Nanobody edits against a DPANN stress-response A/B barrel protein

The site on this stress-response A/B barrel domain-containing protein, from the DPANN group, mixes greasy helix and strand surfaces with charged side chains. A nanobody must cover the nonpolar parts without cutting polar groups off from water or a partner. All structures and binding effects here are computed, not measured.

Target: MYIHIALFKWKQNVTTAQIKKTLQSIKKLKTKIKGVTSIYCGKNVHKMAKGFTHGAVIIAENKSALTSYRKHVDHIQIAETVIATTKDGLGFDFEDSQI

Starting nanobody: QVQLVESGGGLVQPGGSLRLSCAASGFTDDDSVYGWFRQDPGKEREFVAALFLIGSVTAYADSVKGRFTISRDNAKNTLYLQMNNPKPEDTAVYYCARSSLDGLFVFARDVDYWGQGTQVTVSS

The predicted pose of the binder on its target:
Amino acid sequence: MYIHIALFKWKQNVTTAQIKKTLQSIKKLKTKIKGVTSIYCGKNVHKMAKGFTHGAVIIAENKSALTSYRKHVDHIQIAETVIATTKDGLGFDFEDSQI
Amino acid sequence: QVQLVESGGGLVQPGGSLRLSCAASGFTDDDSVYGWFRQDPGKEREFVAALFLIGSVTAYADSVKGRFTISRDNAKNTLYLQMNNPKPEDTAVYYCARSSLDGLFVFARDVDYWGQGTQVTVSS
């Protein structure tokens, strides 16, 4: 099981409506990509946020499914929007395995 | 081996134009992001423009939107930055850059390959 975490720090002029639209577009990718089992998006409620106010978690059966997620044309369009609206972003990928 | 070689830098007047070129070699070209960053002395490299080869999607920094255009000649495997109506604050070393889709390509830390850089100077 492969997990992709994305954290977002938005530009100061980005509205709540723009953020919601972007996160909703990410959630819709679940139904478009075989092997993506879950997508969770939400507002960060932790006090130590360092300006990262929102996140997305993508859960996939394997690495190939995450590759298909990233290459999907709708995801590329979302990436353009993210580039235009964020001042910082953090990606963190891992396999759910014994440590 | 991946290689990126910039050319076309130089002196330009405000309101003029300049086109930067980046010859790329050693890439598979179906899942890459190409782009331009720039750097002032003593500062970190700053994102300027990106081209996602899948879907031919482009993105720009706010400071250059409507003035700069990124494009690619697939036959020559050459990336361009068309700089229209440059301003003095566009003076910098411009770097061609390439990454895979694993990063956002907005931040220098996500870049896999850099060119050597080309100086652009916008006179006042």

Numbering is sequential along each chain. Edits are always in the binder, and each trial is compared with the reference, the best design so far. At the start, the binder's CDR2 lies against target I76, A79 and I83, while CDR3 reaches from target R70 to the strand at D88 and G89.

Trial 1. With R109→Q, the binder is predicted to end up binding worse. This CDR3 arginine forms a salt bridge with target D88 and a hydrogen bond to the G89 backbone. Glutamine, shorter and neutral, only grazes G89 and L90, so the lost polar pairing probably explains the drop.

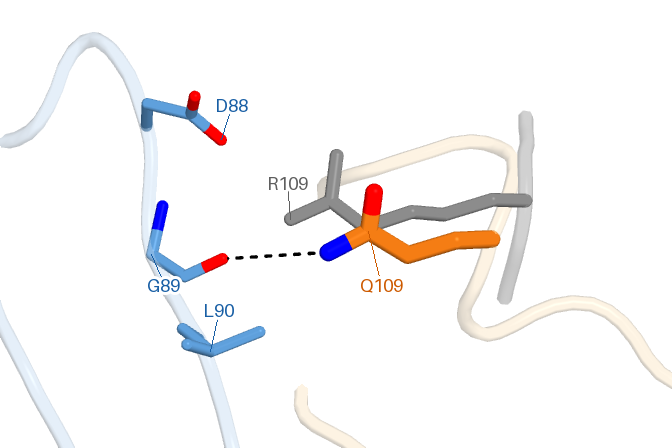
R109→Q beside target D88, G89 and L90, with the old side chain gray, the new one orange and target residues blue. In every panel, a dashed line is a polar contact in that particular model; some don't hold up in repeat predictions, and the text doesn't count them.

Trial 2. Against the reference, L104→F wins on predicted binding. Leucine at this CDR3 position packs against target V82 alone, whereas phenylalanine meets F8, I26, H75, I78, A79 and V82. The broad ring appears to fill a largely nonpolar pocket between helices and sheet. This variant becomes the reference.

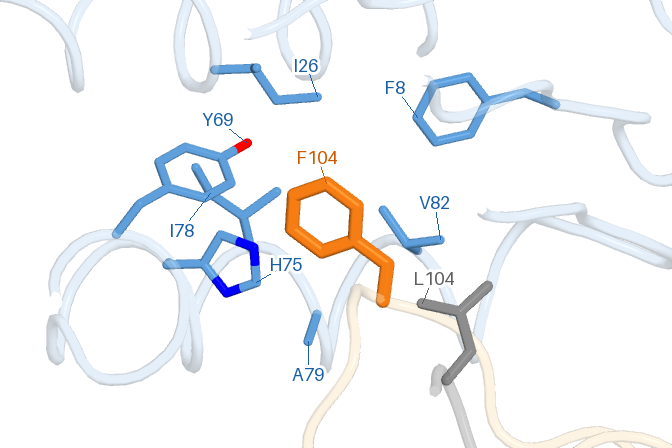
L104→F among target F8, I26, H75, I78, A79 and V82.

Trial 3. The predicted effect of D102→N/G103→F is weaker binding. The pose shifts: F103 takes over the pocket, and binder F104 moves toward target A6, G89 and L90. N102 escapes the like charge of target D93 but loses the salt bridge to R70. The second ring seems to displace the first, though either edit could carry the cost.

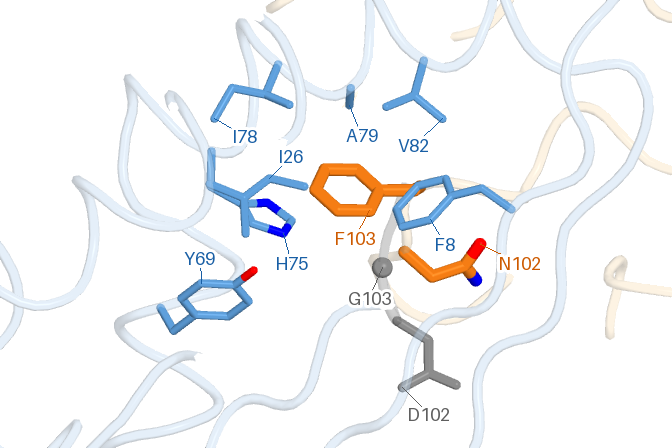
D102→N/G103→F, with target F8, I26, H75, I78, A79 and V82.

Trial 4. Should S99→Q/F105→W/F107→L be made, recognition of the target is expected to improve greatly. W105 keeps phenylalanine's packing on target A6, F8, V82 and G89, gives up L90, and adds a hydrogen bond to T86, something a phenyl ring cannot do. L107 mostly withdraws from target K87, D88 and G89, and position 99 makes no lasting contact either way. The backbone of binder D102 also gains a hydrogen bond to target R70. Tryptophan is a plausible contributor but is not isolated. All three edits enter the reference.

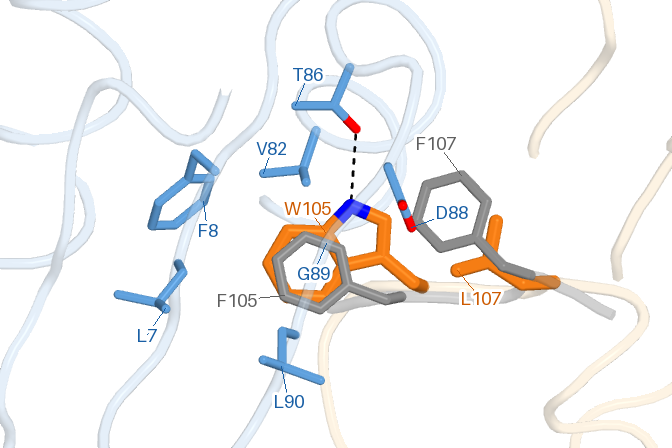
F105→W/F107→L near target F8, V82, T86, D88 and G89.

Trial 5. The F52→Y/L107→I variant seems, by prediction, to bind far less strongly than the reference. Y52 in CDR2 touches the same target I76, A79 and I83 as phenylalanine, and position 107 stays marginal. The contacts do not explain the loss, although a hydroxyl could be costly on so nonpolar a patch.

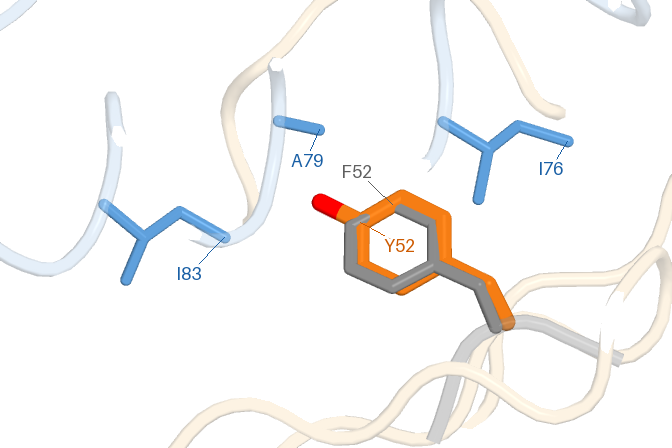
F52→Y against target I76, A79 and I83.

Trial 6. Note on L101→P/R109→N: predicted binding goes down sharply. Proline gives up leucine's packing on target K71 and I76, merely brushes R70, and may constrain the loop. N109 loses the links to target D88 and G89, echoing trial 1. Both ends of the CDR3 footprint are disturbed together.

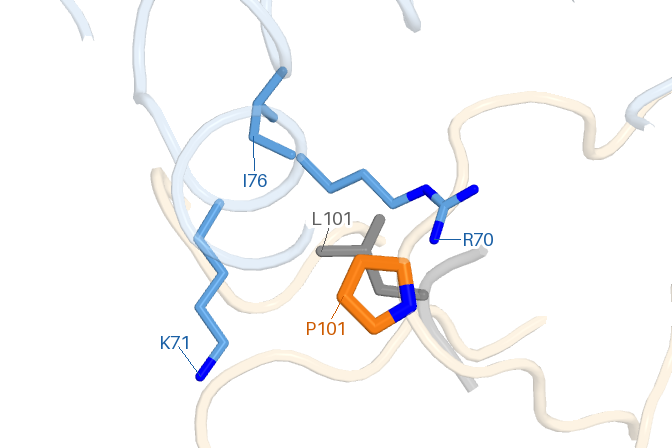
L101→P near target R70, K71 and I76.

Trial 7. With V57→I, the modelled binder ends up binding about as well as before. Both side chains rest on target I76 and Q77, so the extra carbon in CDR2 finds no new partner. The reference keeps valine.

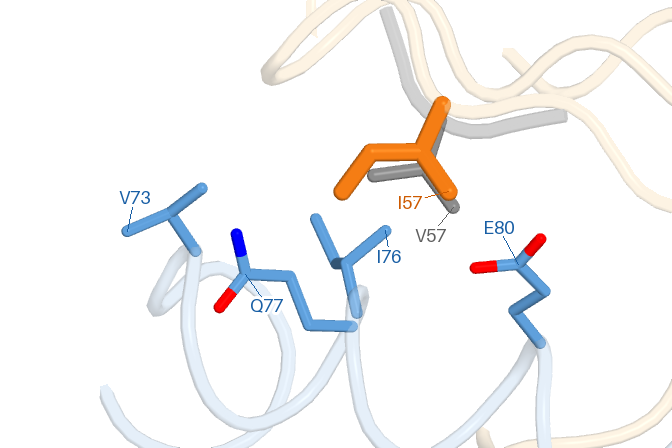
V57→I beside target I76, Q77 and E80.

Trial 8. Against the reference, F52→V/L107→Y loses heavily on computed binding. Y107 packs on target D88 and hydrogen-bonds to the backbone of K87, D88 and G89. V52, however, keeps only target I76, abandoning A79 and I83. Any benefit from the new hydrogen bonds apparently fails to offset the lost helix coverage.

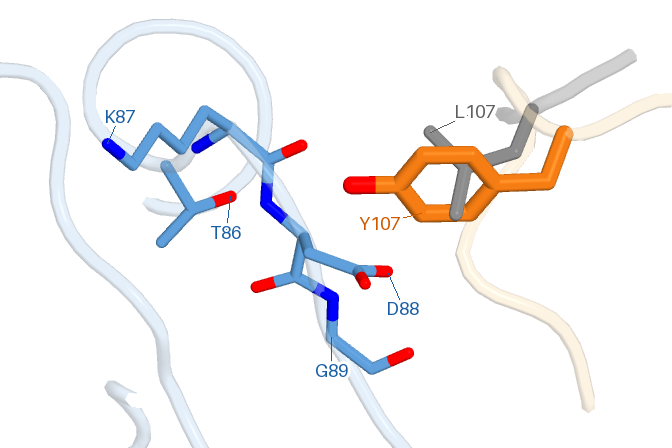
L107→Y alongside target K87, D88 and G89.

Trial 9. The predicted effect of G103→T/W105→F is much weaker binding. F105 still packs on target F8, V82 and G89 and picks up L90, but loses A6 and the T86 hydrogen bond. T103 only skims target H4, H75 and G91. This fits a role for tryptophan, though a branched residue replacing flexible glycine could also strain the loop.

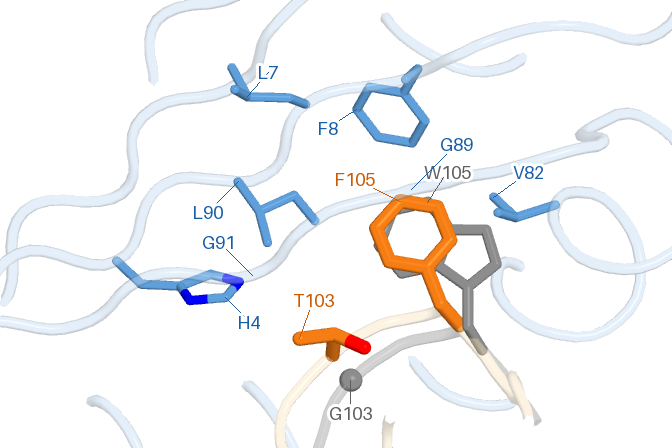
G103→T/W105→F, with target H4, F8, V82, G89, L90 and G91.

Trial 10. Should L101→E/F104→P/R109→S be made, recognition is predicted to deteriorate severely. The edits remove the leucine on target K71 and I76, the pocket-filling ring and the arginine paired with D88. No reliable pose emerges, so new contacts cannot be read or the loss apportioned.

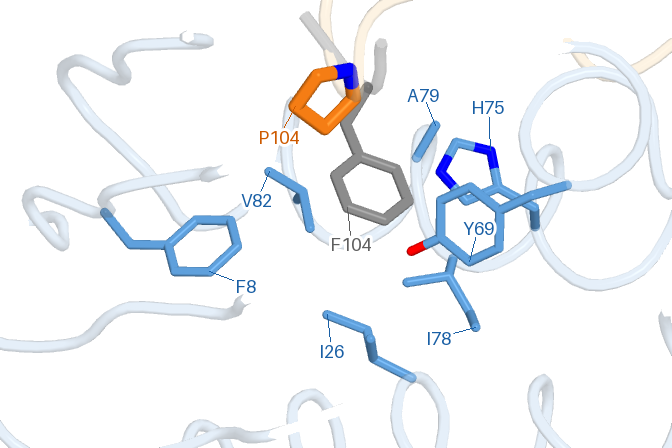
F104→P, with target F8, I26, H75, I78, A79 and V82.

Trial 11. It seems that the modelled L101→R/W105→Y variant binds far less strongly than the reference. R101 hydrogen-bonds to target H75 and the R70 backbone and still touches I76, but brings positive charge near R70 and K71. Y105 trades the T86 hydrogen bond for one to the target L7 backbone and loses A6. Charge repulsion or the smaller ring may outweigh the added bonds.

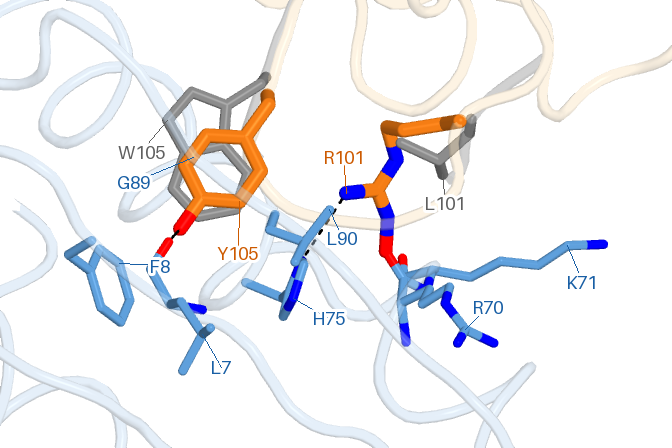
L101→R/W105→Y near target L7, F8, R70, K71 and H75.

Trial 12. Note on F52→L/G103→S/F104→T: computed binding falls steeply. L52 scarcely reaches target A79 and I83, S103 holds no steady contact, and T104 retains only A79 and V82 of the pocket. Shrinking both aromatic side chains probably leaves too much nonpolar surface uncovered.

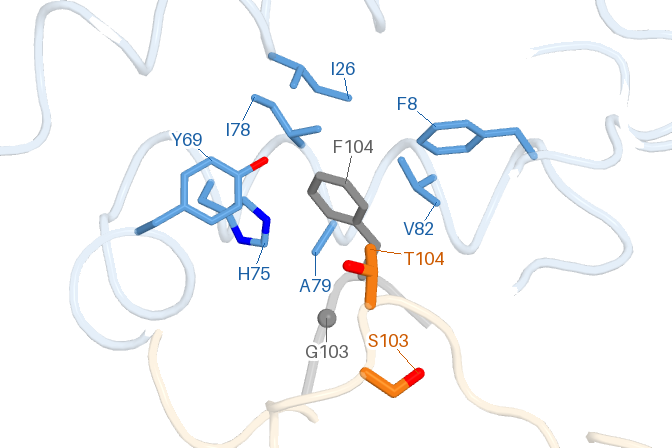
G103→S/F104→T, with target F8, I26, A79 and V82.

Trial 13. As for F104→H/L107→F/R109→G, the binder is expected to end up binding far worse. The pose shifts, and H104 leaves the pocket for target H4 and G91, perhaps because its ring is too polar. F107 packs on target V82, T86, D88 and G89, but G109 contacts nothing steadily. The salt bridge from framework D62 to target K11 also disappears.

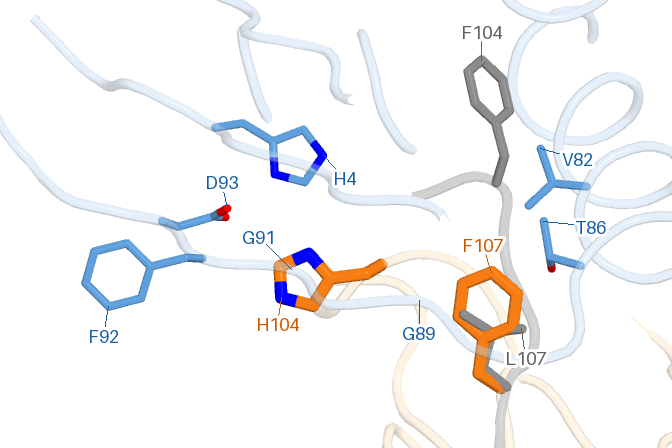
F104→H/L107→F near target H4, V82, T86, G89 and G91, with the old binder laid onto the new pose.

Trial 14. Against the reference, S100→D/G103→N wins on predicted binding. Position 100 has no stable target contact before or after, and N103 adds only a glancing touch on target G91 to those on R70 and H75. Binder D31 in CDR1 regains its starting salt bridge with target K71. The edited residues' own contacts do not explain the gain, which may come through loop shape or charge. Both edits join the reference.

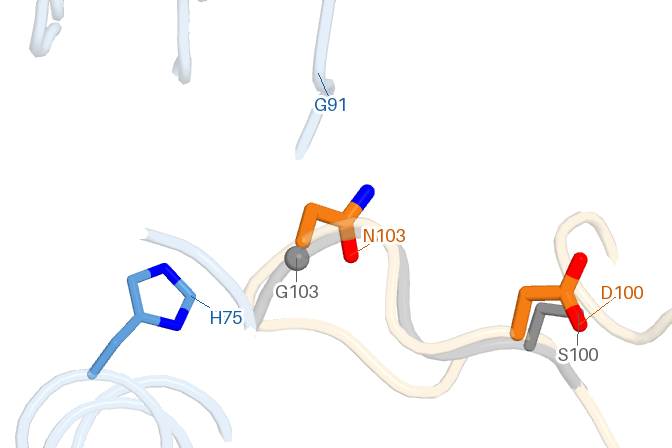
S100→D/G103→N, with target H75 and G91.

Trial 15. The expected effect of F52→V is that binding gets much weaker. As in trial 8, valine holds target I76 but loses A79 and I83. Binder L101 also slips off target R70 and I76. Tested alone, this edit suggests that the ring both covers the helix and steadies neighbouring contacts.

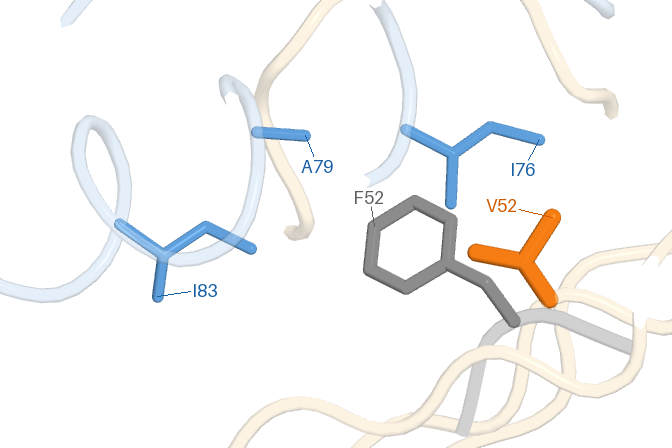
F52→V against target I76, A79 and I83.

Trial 16. Should T58→I/L101→S/V106→P be made, predicted recognition deteriorates greatly. Position 58 still just grazes target E80, and P106 packs on I83, but S101 loses leucine's contacts with R70, K71 and I76. Binder F52 loses target A79, and F104 loses F8 and I26. The small serine or the rigid proline may be loosening the wider interface.

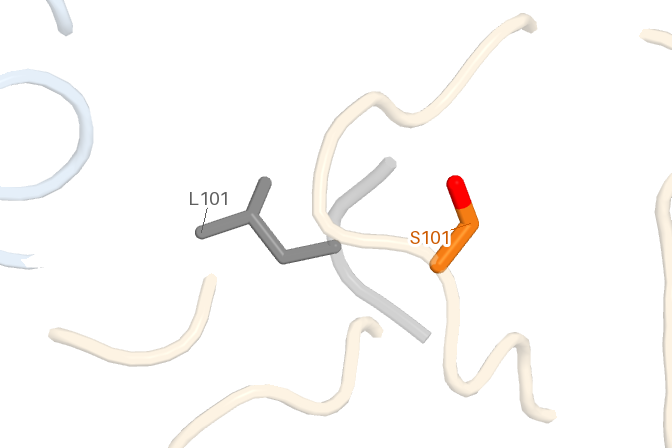
L101→S, with the old binder laid onto the new pose and no target residue close enough to draw.

Trial 17. In the model, the F104→I variant seems to bind less strongly than the reference. Isoleucine keeps target H75, I78, A79 and V82 but misses F8 and I26. Together with the leucine comparison in trial 2, this suggests that the pocket rewards reach as well as hydrophobicity.

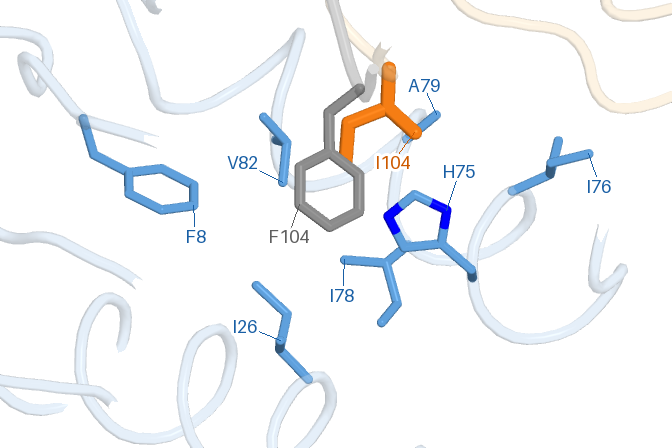
F104→I among target F8, I26, H75, I78, A79 and V82.

The best design is the reference from trial 14, carrying S99→Q/S100→D/G103→N/L104→F/F105→W/F107→L. It is predicted to bind far better than the start, with a confidently modelled interface.

Final nanobody: QVQLVESGGGLVQPGGSLRLSCAASGFTDDDSVYGWFRQDPGKEREFVAALFLIGSVTAYADSVKGRFTISRDNAKNTLYLQMNNPKPEDTAVYYCARQDLDNFWVLARDVDYWGQGTQVTVSS

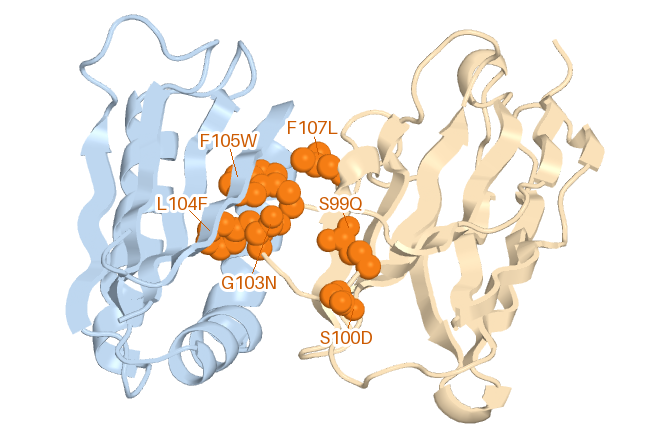
The final complex, with the target pale blue, the binder pale orange and side chains that differ from the start as orange spheres.

The predictions favor an aromatic core bordered by complementary charges. Single edits support three binder positions: phenylalanine at 52 across target I76, A79 and I83; phenylalanine at 104 reaching target F8 and I26; and arginine at 109 pairing with target D88 and the G89 backbone. Combined edits point, less certainly, to tryptophan at 105, packing on target F8 and V82 while hydrogen-bonding to T86, and to leucine at 101 against target R70, K71 and I76. Binder D31, D62 and D102 supply acidic partners for target K71, K11 and R70, while position 57 accepts valine or isoleucine.

The predictions argue against smaller or more polar side chains at the aromatic positions, removing the charge at 109, and adding a competing ring at 103. Extra hydrogen bonds do not rescue the variants here that also alter the aromatic core.